Designing a minibinder for a bacterial effector binding domain

A phenylalanine stands on one of the target's helices, where a helix and a loop of the binder both lean against it. The target is a Gammaproteobacteria protein, or perhaps one domain of it, described as a bacterial transcription activator effector binding domain-containing protein. The binder is a helical miniprotein of 92 residues. Every structure and every shift in binding here is computed, and none is measured.

Target sequence: MELKTTHVGKVLTIERYLSIPEVGPESIVCCAKAYDTAKSLGLSIEGPWHFISFGIPRDTKTQFQVKFCLPVSGTSNELQSQDIKFEFLGPFYCASRNFQGNLNQLFELGYKPLVEEINNLNSTYTGESREVYHAWEGPESESNIVEIQFGLFRE

Starting binder: DRRFDDETVERLERIARRIKNPRARRFLLSLIRAAASAAEDGSPGLFFFPYFALGELFQEVARDGDDDDEDVELLAEVLDEIFESLDEALRR

A model of the two together, with the target as the first chain:
């Protein structure tokens, strides 16, 4: 676990309210759309995908807020659709853990150890979490690198 | 006598074993055991699941598509039961 403040900056963002089963198919659609928009506007892609979620769903039916964020740079003040917008991701204080491996191991080797470490802190979860996809080669690849981030209040 | 006891684990594992997709089955069996362990510790952070990984798993099961979506229904059923069992285990 690493305690740090991230500074992602300018992103293209697509926001959705999704249930757990809807996240997979929608992430593919949203990522393609955001990437195509960056290319059409002549933006430079500056970093890995940030998948951001808010809240903690307690079943497979309840929808929760999700943002698919692509870090970008460049001179563009073009039309914003109601579906895609620019956003500035400012300072984000979080507990972070890098995970390398296949996606089936992400809970047991990524999330669970990180949550156990956080429980030993006097820090409160803000309700914002992120997955940063530093490397992605499919769900069964041992070479995926996913950084898990849980937002914390400074205290 | 607790709510995420061995009988609950066995019941959830029996349901998960009906899932035909081998990756989804392995994922759920591992998740059931990890959830039961975390419930014994009374951890309030247990609900921090990898939602994007779970979402991808639902997509894989649906794309496998050789049955009438039984695997999708079983996957949702097991997850909902895990969440419900955790809620009961953590209620005080």
């Amino acid at each position: 676990m690493e305690l740090k403040t991230t500074h992602v900056g300018k992103v293209l963002t697509i926001e959705r309210y999704l249930s757990i089963p809807e996240v997979g198919p929608e992430s593919i659609v949203c990522c393609a759309k955001a990437y195509d928009t960056a290319k059409s506007l002549g933006l430079s892609i500056e970093g890995p995908w940030h998948f951001i979620s808010f809240g903690i769903p307690r079943d497979t039916k309840t929808q929760f807020q999700v943002k698919f964020c692509l870090p970008v740079s460049g001179t563009s003040n073009e039309l914003q659709s109601q579906d895609i917008k620019f956003e500035f991701l400012g300072p984000f204080y979080c507990a972070s853990r890098n995970f390398q491996g296949n996606l089936n191991q992400l809970f047991e080797l990524g999330y669970k150890p990180l949550v156990e470490e956080i429980n030993n802190l006097n820090s409160t979860y803000t309700g914002e979490s992120r997955e940063v996809y530093h490397a992605w080669e499919g769900p069964e690849s041992e070479s995926n690198i996913v950084e898990i981030q849980f937002g914390l209040f400074r205290e | 006598d607790r709510r995420f006891d061995d009988e609950t684990v066995e019941r959830l594992e029996r349901i998960a074993r009906r899932i035909k997709n081998p990756r989804a089955r392995r994922f759920l069996l591992s998740l059931i055991r990890a959830a039961a362990s975390a419930a014994e510790d009374g951890s309030p952070g247990l609900f921090f699941f990898p939602y994007f990984a779970l979402g991808e798993l639902f997509q894989e099961v649906a794309r496998d598509g050789d049955d009438d979506d039984e695997d999708v229904e079983l996957l949702a059923e097991v997850l909902d039961e895990i969440f419900e069992s955790l809620d009961e285990a953590l209620r005080r």

The phenylalanine is the target's Phe107. Changes are always made in the binder, and the residues they touch belong to the target. Each design is built on and compared with the working design, the best so far, which at first is the starting binder.

1. Consider Arg23→Phe, Phe52→Gly and Ala76→Asp. Arg23 hydrogen-bonds to the target's Asn104 and touches Pro139 and Glu140; Phe52 rests against Val23, Phe51, Val66 and Glu131; Ala76 grazes Thr60. Do the changes raise, lower or preserve predicted binding? They lower it sharply, and the binder can no longer be placed with confidence. Losing the ring at 52 is a plausible cause, but we cannot separate the three changes.

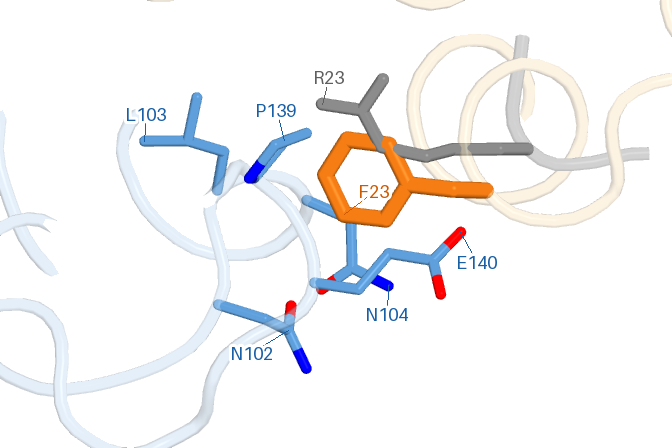
Arg23→Phe near the target's Asn104, Pro139 and Glu140, with the old side chain gray, the new one orange and target residues blue. The close-ups each come from a single predicted structure, whose polar contacts are dashed; the discussion ignores those that don't recur across predictions.

2. Ala38 and Leu46 have no lasting hold on the target, Phe48 touches its Ile56, Val115, Tyr125 and Phe150, and Ala76 grazes Thr60. Do Ala38→Leu, Leu46→Gln, Phe48→Val and Ala76→Asp strengthen the binder's grip? Yes, predicted binding improves, and this becomes the working design. Leu38 reaches the target's Lys112 and Glu116, Gln46 meets Ile56, and Val48 fits against Tyr111, Tyr125 and Phe150. Asp76 hydrogen-bonds to Thr60 and forms a salt bridge with Lys61. The wider footprint probably helps, though no single change can claim the credit.

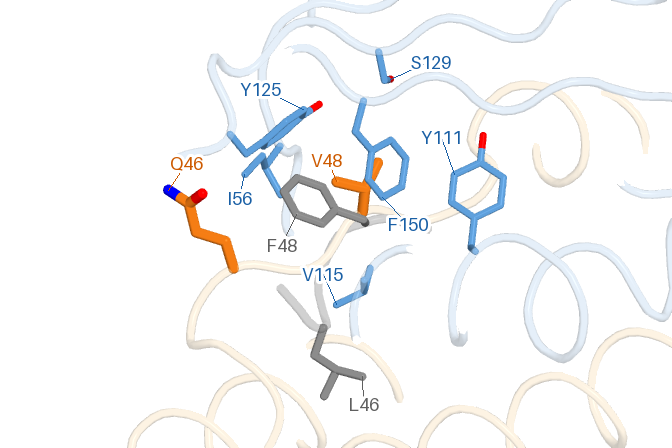
Phe48→Val and Leu46→Gln with the target's Ile56, Tyr111, Tyr125 and Phe150.

3. Phe58 lies against the target's Ile20 and Pro21. Should we expect a Phe58→Tyr variant to bind better or worse? Better, by the prediction, and we carry Tyr58 forward. Its ring keeps the same partners, while the binder's Asp76 loses its hydrogen bond to the target's Thr60. A hydroxyl may suit a ring that is partly exposed to water, but the contacts do not explain the gain.

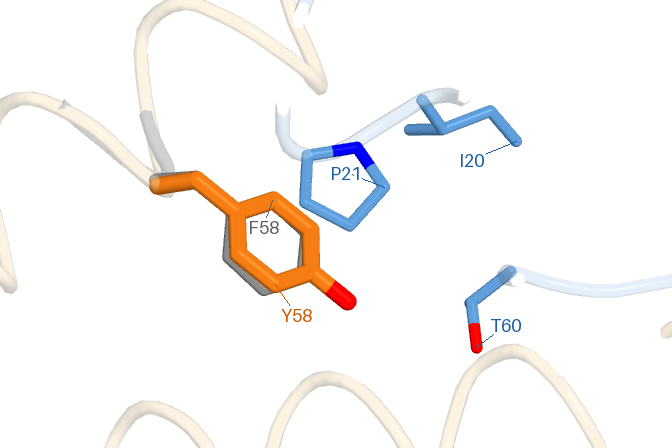
Phe58→Tyr with the target's Ile20, Pro21 and Thr60.

4. Arg23 still bonds to the target's Asn104, Ala34 touches Phe107 and Glu108, and Glu56 touches Pro139. Phe52 now adds Ile52, Ser53 and Phe68 to its earlier target partners. What do Arg23→Phe, Ala34→Gly, Phe52→Gly and Glu56→Gln do to the complex? They are predicted to weaken it greatly. Phe23 stays in contact without the hydrogen bond, and Gln56 shifts to the target's Leu103 and Trp136. Gly34 only brushes the surface, and Gly52 has just a backbone hydrogen bond to Glu131. The glycines are the natural suspects, since glycine offers no side chain to bury and tends to loosen helices.

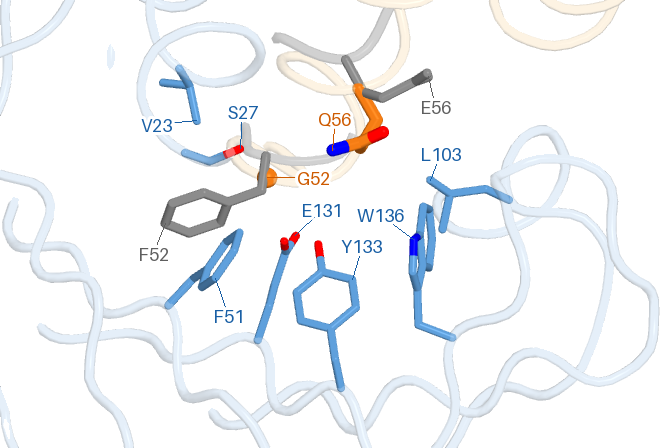
Phe52→Gly and Glu56→Gln with the target's Val23, Phe51, Leu103, Glu131 and Trp136.

5. Consider Arg23→Leu, Phe27→Tyr, Leu31→Phe and Pro50→Val. Arg23 and Phe27 both meet the target's Asn104, with Phe27 also on Leu103; Leu31 and Pro50 both meet Phe107, with Pro50 also on Leu106 and Tyr111. Does predicted binding rise, fall or hold? It falls a long way. Tyr27 keeps its partners, but Leu23 retains only Glu140, and neither Phe31 nor Val50 stays in touch with the target. The nonpolar fit around Phe107 has probably come apart, perhaps in part because proline no longer stiffens the binder's loop.

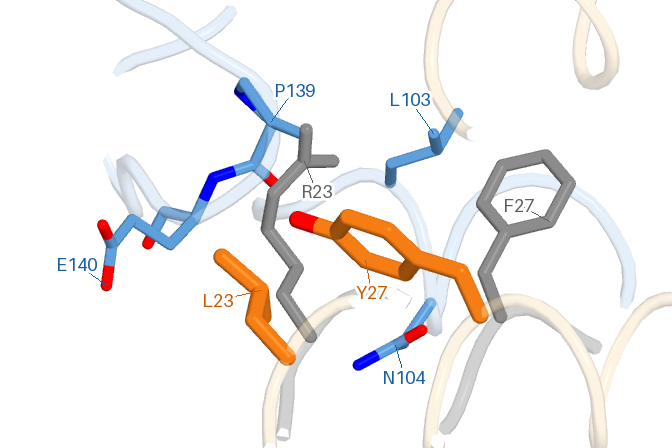
Arg23→Leu and Phe27→Tyr beside the target's Leu103, Asn104, Pro139 and Glu140, with the old binder laid onto the new pose.

6. Leu38 covers the target's Lys112, Val115 and Glu116, Phe52 fills the pocket around Val23 and Phe51, Tyr58 lies on Ile20 and Pro21, and Asp76 lightly touches Pro21, Thr60 and Lys61. Do Leu38→Trp, Phe52→Val, Tyr58→Met and Asp76→His tighten the hold? No, predicted binding is far weaker, and no reliable arrangement of the two proteins emerges. Valine may be too short for the pocket, or tryptophan too bulky at 38, but we have no contacts to judge by.

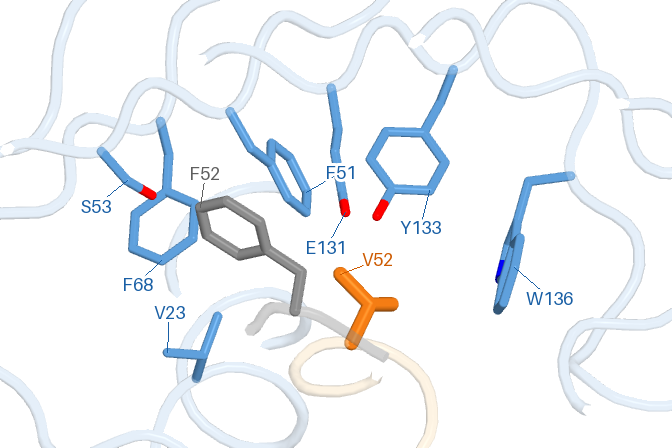
Phe52→Val with the target's Val23, Phe51, Phe68 and Glu131.

7. Now take Phe52→Gly alone, at the ring that reaches the target's Val23 and the strands bearing Phe51, Val66, Phe68 and Glu131. Would this variant be expected to bind better or worse? Far worse. Only a backbone hydrogen bond to Glu131 remains, and the binder's neighboring Tyr51 slides off the target's Ile20 and Pro57 toward Phe51 and Ser53. We can infer that the ring anchors the binder in a largely nonpolar pocket. Its loss could by itself account for designs 1 and 4.

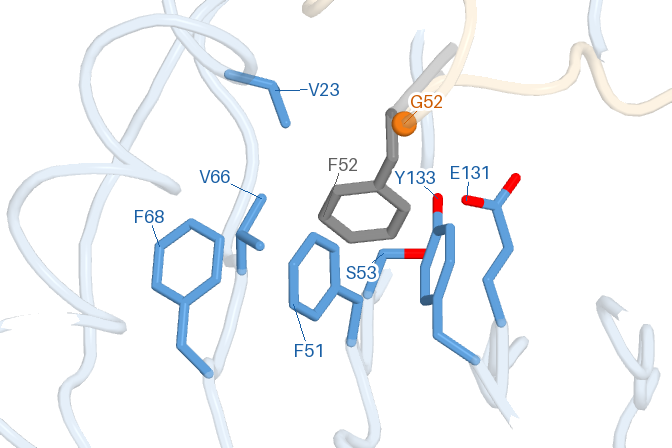
Phe52→Gly with the target's Val23, Phe51, Val66, Phe68 and Glu131.

8. Phe27 lies across the target's Leu103 and Asn104. What does Phe27→Ala do to the strength of the complex? In the prediction, it weakens it severely. Ala27 reaches only Asn104; the binder's Arg23 also loses its hydrogen bond there, and its Ala34 leaves the target's Glu108. The ring probably both covers Leu103 and seats this binder helix, which a methyl group is too small to do.

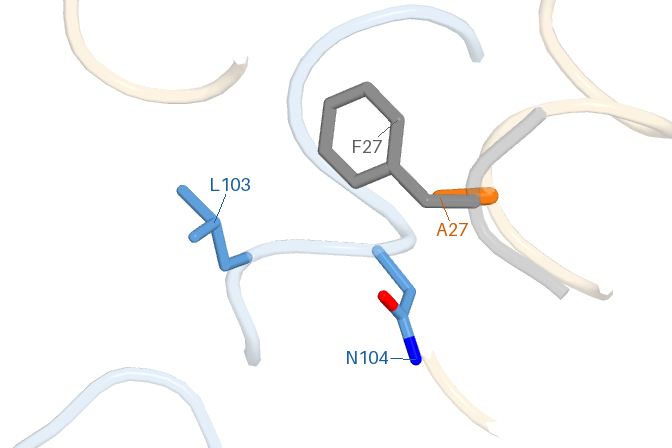
Phe27→Ala beside the target's Leu103 and Asn104.

9. Consider Phe49→Val, at a loop residue that rests on the target's Phe107. Is modelled binding raised, lowered or preserved? It is lowered, and by a lot. Val49 merely skims Ile20 and Tyr111. The binder's Phe47 moves from the target's Val115 to Phe107 and gains a backbone hydrogen bond to Arg58, without making up the loss. The large ring at 49 seems to shape the loop as well as touch the target.

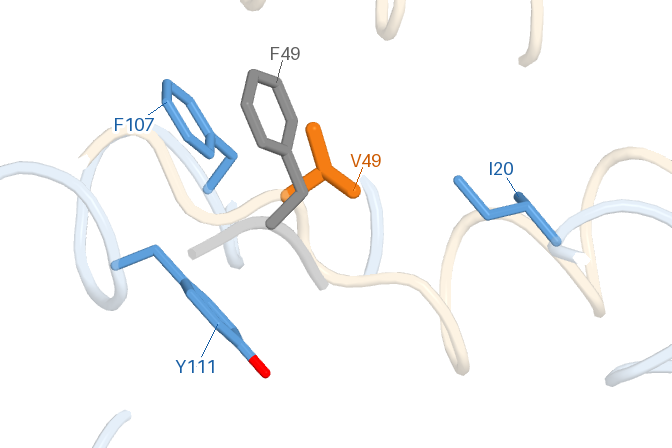
Phe49→Val with the target's Ile20, Phe107 and Tyr111.

10. Ser30 hydrogen-bonds to the target's Glu108, Asp41 sits near the like charge of Glu116, and Leu86 makes no lasting contact. Do Ser30→Thr, Asp41→Ser and Leu86→Met strengthen the hold? Yes, computed binding improves, and all three enter the working design. Thr30 rests against Glu108, Ser41 just brushes Glu116, and Met86 stays off the interface. Relief of the repulsion between two acids is a likely reason, though it is not tested alone. The gain comes even as the binder's Arg23 lets go of the target's Asn104, so that hydrogen bond looks dispensable.

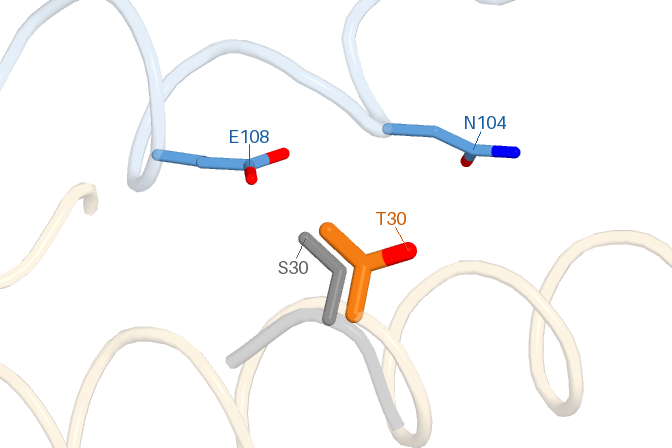
Ser30→Thr with the target's Asn104 and Glu108.

11. Gln46 by now hydrogen-bonds to the backbone of the target's Tyr125, Gln59 lies over Gly24, Pro25 and Ile28, and Phe83 touches Ile20, Arg58 and Asp59. Would a variant with Gln46→Asn, Gln59→Phe and Phe83→Asn bind better or worse? Neither; the prediction is about the same, and the working design stands. Asn46 touches Val115 and Tyr125 and bonds to Asn119, Phe59 keeps the same partners, and Asn83 hydrogen-bonds to Arg58. New polar contacts may offset lost packing, which includes that of the binder's Phe49 on the target's Phe107.

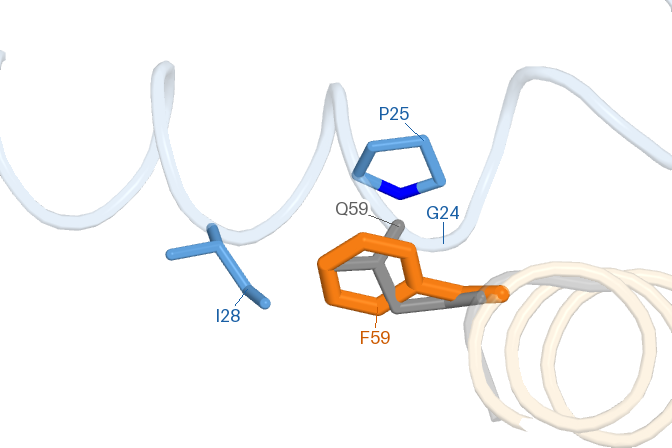
Gln59→Phe with the target's Gly24, Pro25 and Ile28.

12. Arg26 grazes the target's Asn104, Leu38 spans Lys112, Val115 and Glu116, and Phe52 occupies its pocket. What do Arg26→Glu, Leu38→Val and Phe52→Met do to the complex? They leave it much weaker in the model. Glu26 remains at the fringe, and Val38 reaches only Lys112. Met52 keeps Val23, Phe51 and Glu131 but loses the rest, including Val66 and Phe68. A flexible chain probably fills this pocket less well than a flat ring, although the other two changes may share the blame.

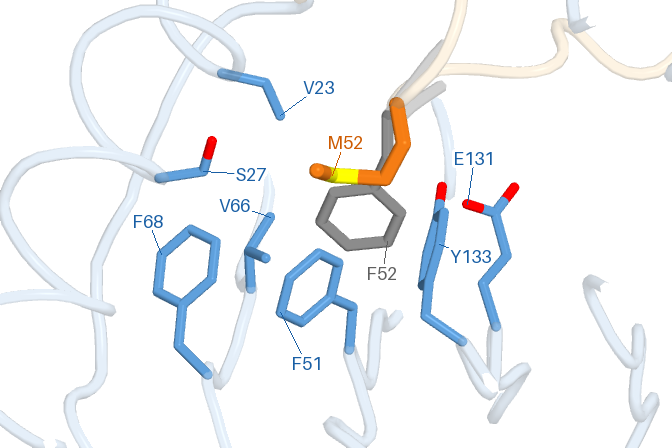
Phe52→Met with the target's Val23, Phe51, Val66, Phe68 and Glu131.

13. Consider Gln59→Arg, at the position over the target's Gly24, Pro25 and Ile28. Does it raise, lower or preserve predicted binding? It roughly preserves it, and we keep glutamine. Arg59 touches the same residues, as phenylalanine did in design 11. This patch seems to accept a sizable side chain whether it is polar, aromatic or charged.

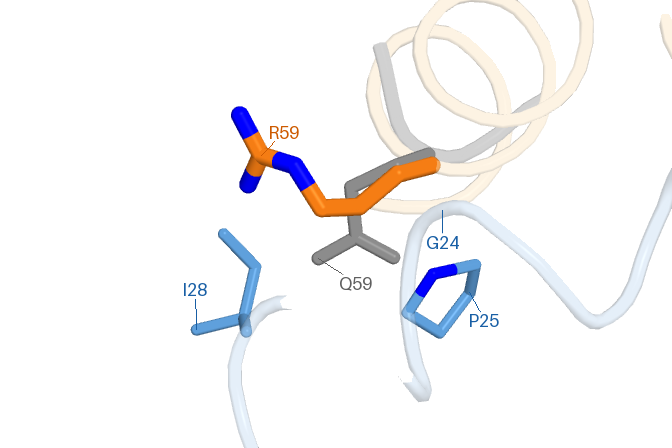
Gln59→Arg with the target's Gly24, Pro25 and Ile28.

14. Ala35 grazes the target's Phe107, Tyr51 sits against Ile20, Pro57 and Phe64, and Leu79 rests on Thr60. Do Ala35→Tyr, Tyr51→Trp and Leu79→Ser firm up the grip? No, predicted binding drops steeply. Tyr35 does meet Phe107, while Ser79 all but leaves Thr60. Trp51 hydrogen-bonds to Ser53 and moves onto Val23, Phe51 and Val66, which the binder's Phe52 also uses, and the binder's Val48 loses the target's Tyr111 and Tyr125. The larger rings may win their contacts by pushing neighbors out of place.

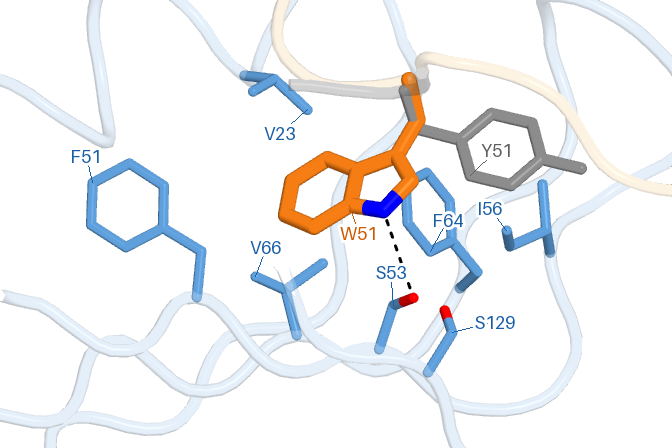
Tyr51→Trp with the target's Val23, Phe51, Ser53, Phe64 and Val66.

15. Leu31 and Pro50 both touch the target's Phe107, Leu54 touches Ile20, and Glu56 touches Pro139. How should we expect a variant with Leu31→Trp, Pro50→Gly, Leu54→Phe and Glu56→Arg to compare with the working design? It is predicted to bind much more weakly, with no trustworthy model of the complex. Crowding by the new rings and a slacker loop are both possible causes. Design 5 also altered positions 31 and 50 and fared badly, but neither design tells them apart.

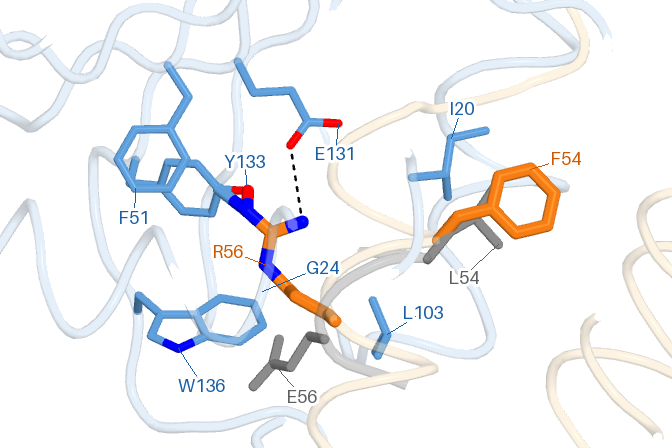
Glu56→Arg and Leu54→Phe with the target's Ile20, Leu103, Glu131 and Trp136.

The best overall is design 10, which has a confidently modelled interface and is predicted to bind far better than the starting binder. It carries Ser30→Thr, Ala38→Leu, Asp41→Ser, Leu46→Gln, Phe48→Val, Phe58→Tyr, Ala76→Asp and Leu86→Met.

Final binder: DRRFDDETVERLERIARRIKNPRARRFLLTLIRAAASLAESGSPGQFVFPYFALGELYQEVARDGDDDDEDVELLDEVLDEIFESMDEALRR

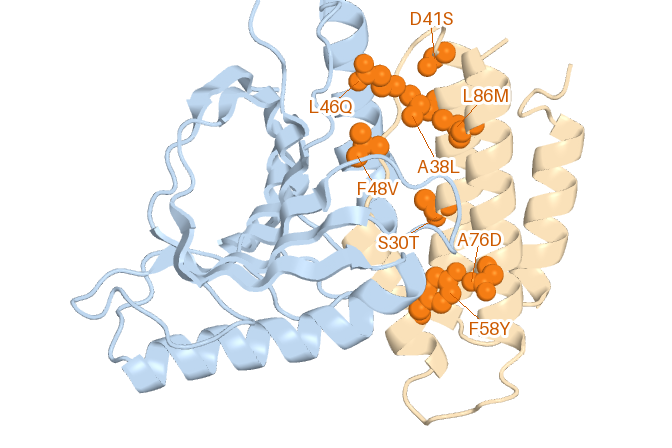
The whole final complex, with the target pale blue, the binder pale orange and the side chains that differ from the start as orange spheres.

So what does this target want from a binder? The predictions favor three phenylalanines above all: Phe52 in the pocket lined by the target's Val23, Phe51, Val66 and Phe68; Phe27 over its Leu103 and Asn104; and Phe49 in the loop beside its Phe107. Shrinking any one alone costs a great deal of predicted binding. They also favor tyrosine over phenylalanine at 58, against the target's Ile20 and Pro21.

On the weaker evidence of grouped changes, they favor keeping the binder's Leu31, Pro50 and Tyr51, with leucine at 38 and a compact valine at 48. At the rim they favor a neutral residue at 41 near the target's Glu116 and an acid at 76 near its Lys61, while position 59 leaves room for choice. They count against glycine at the anchor, against like charges side by side, and against bulkier rings at 31 and 51, where the existing side chains already appear to fit.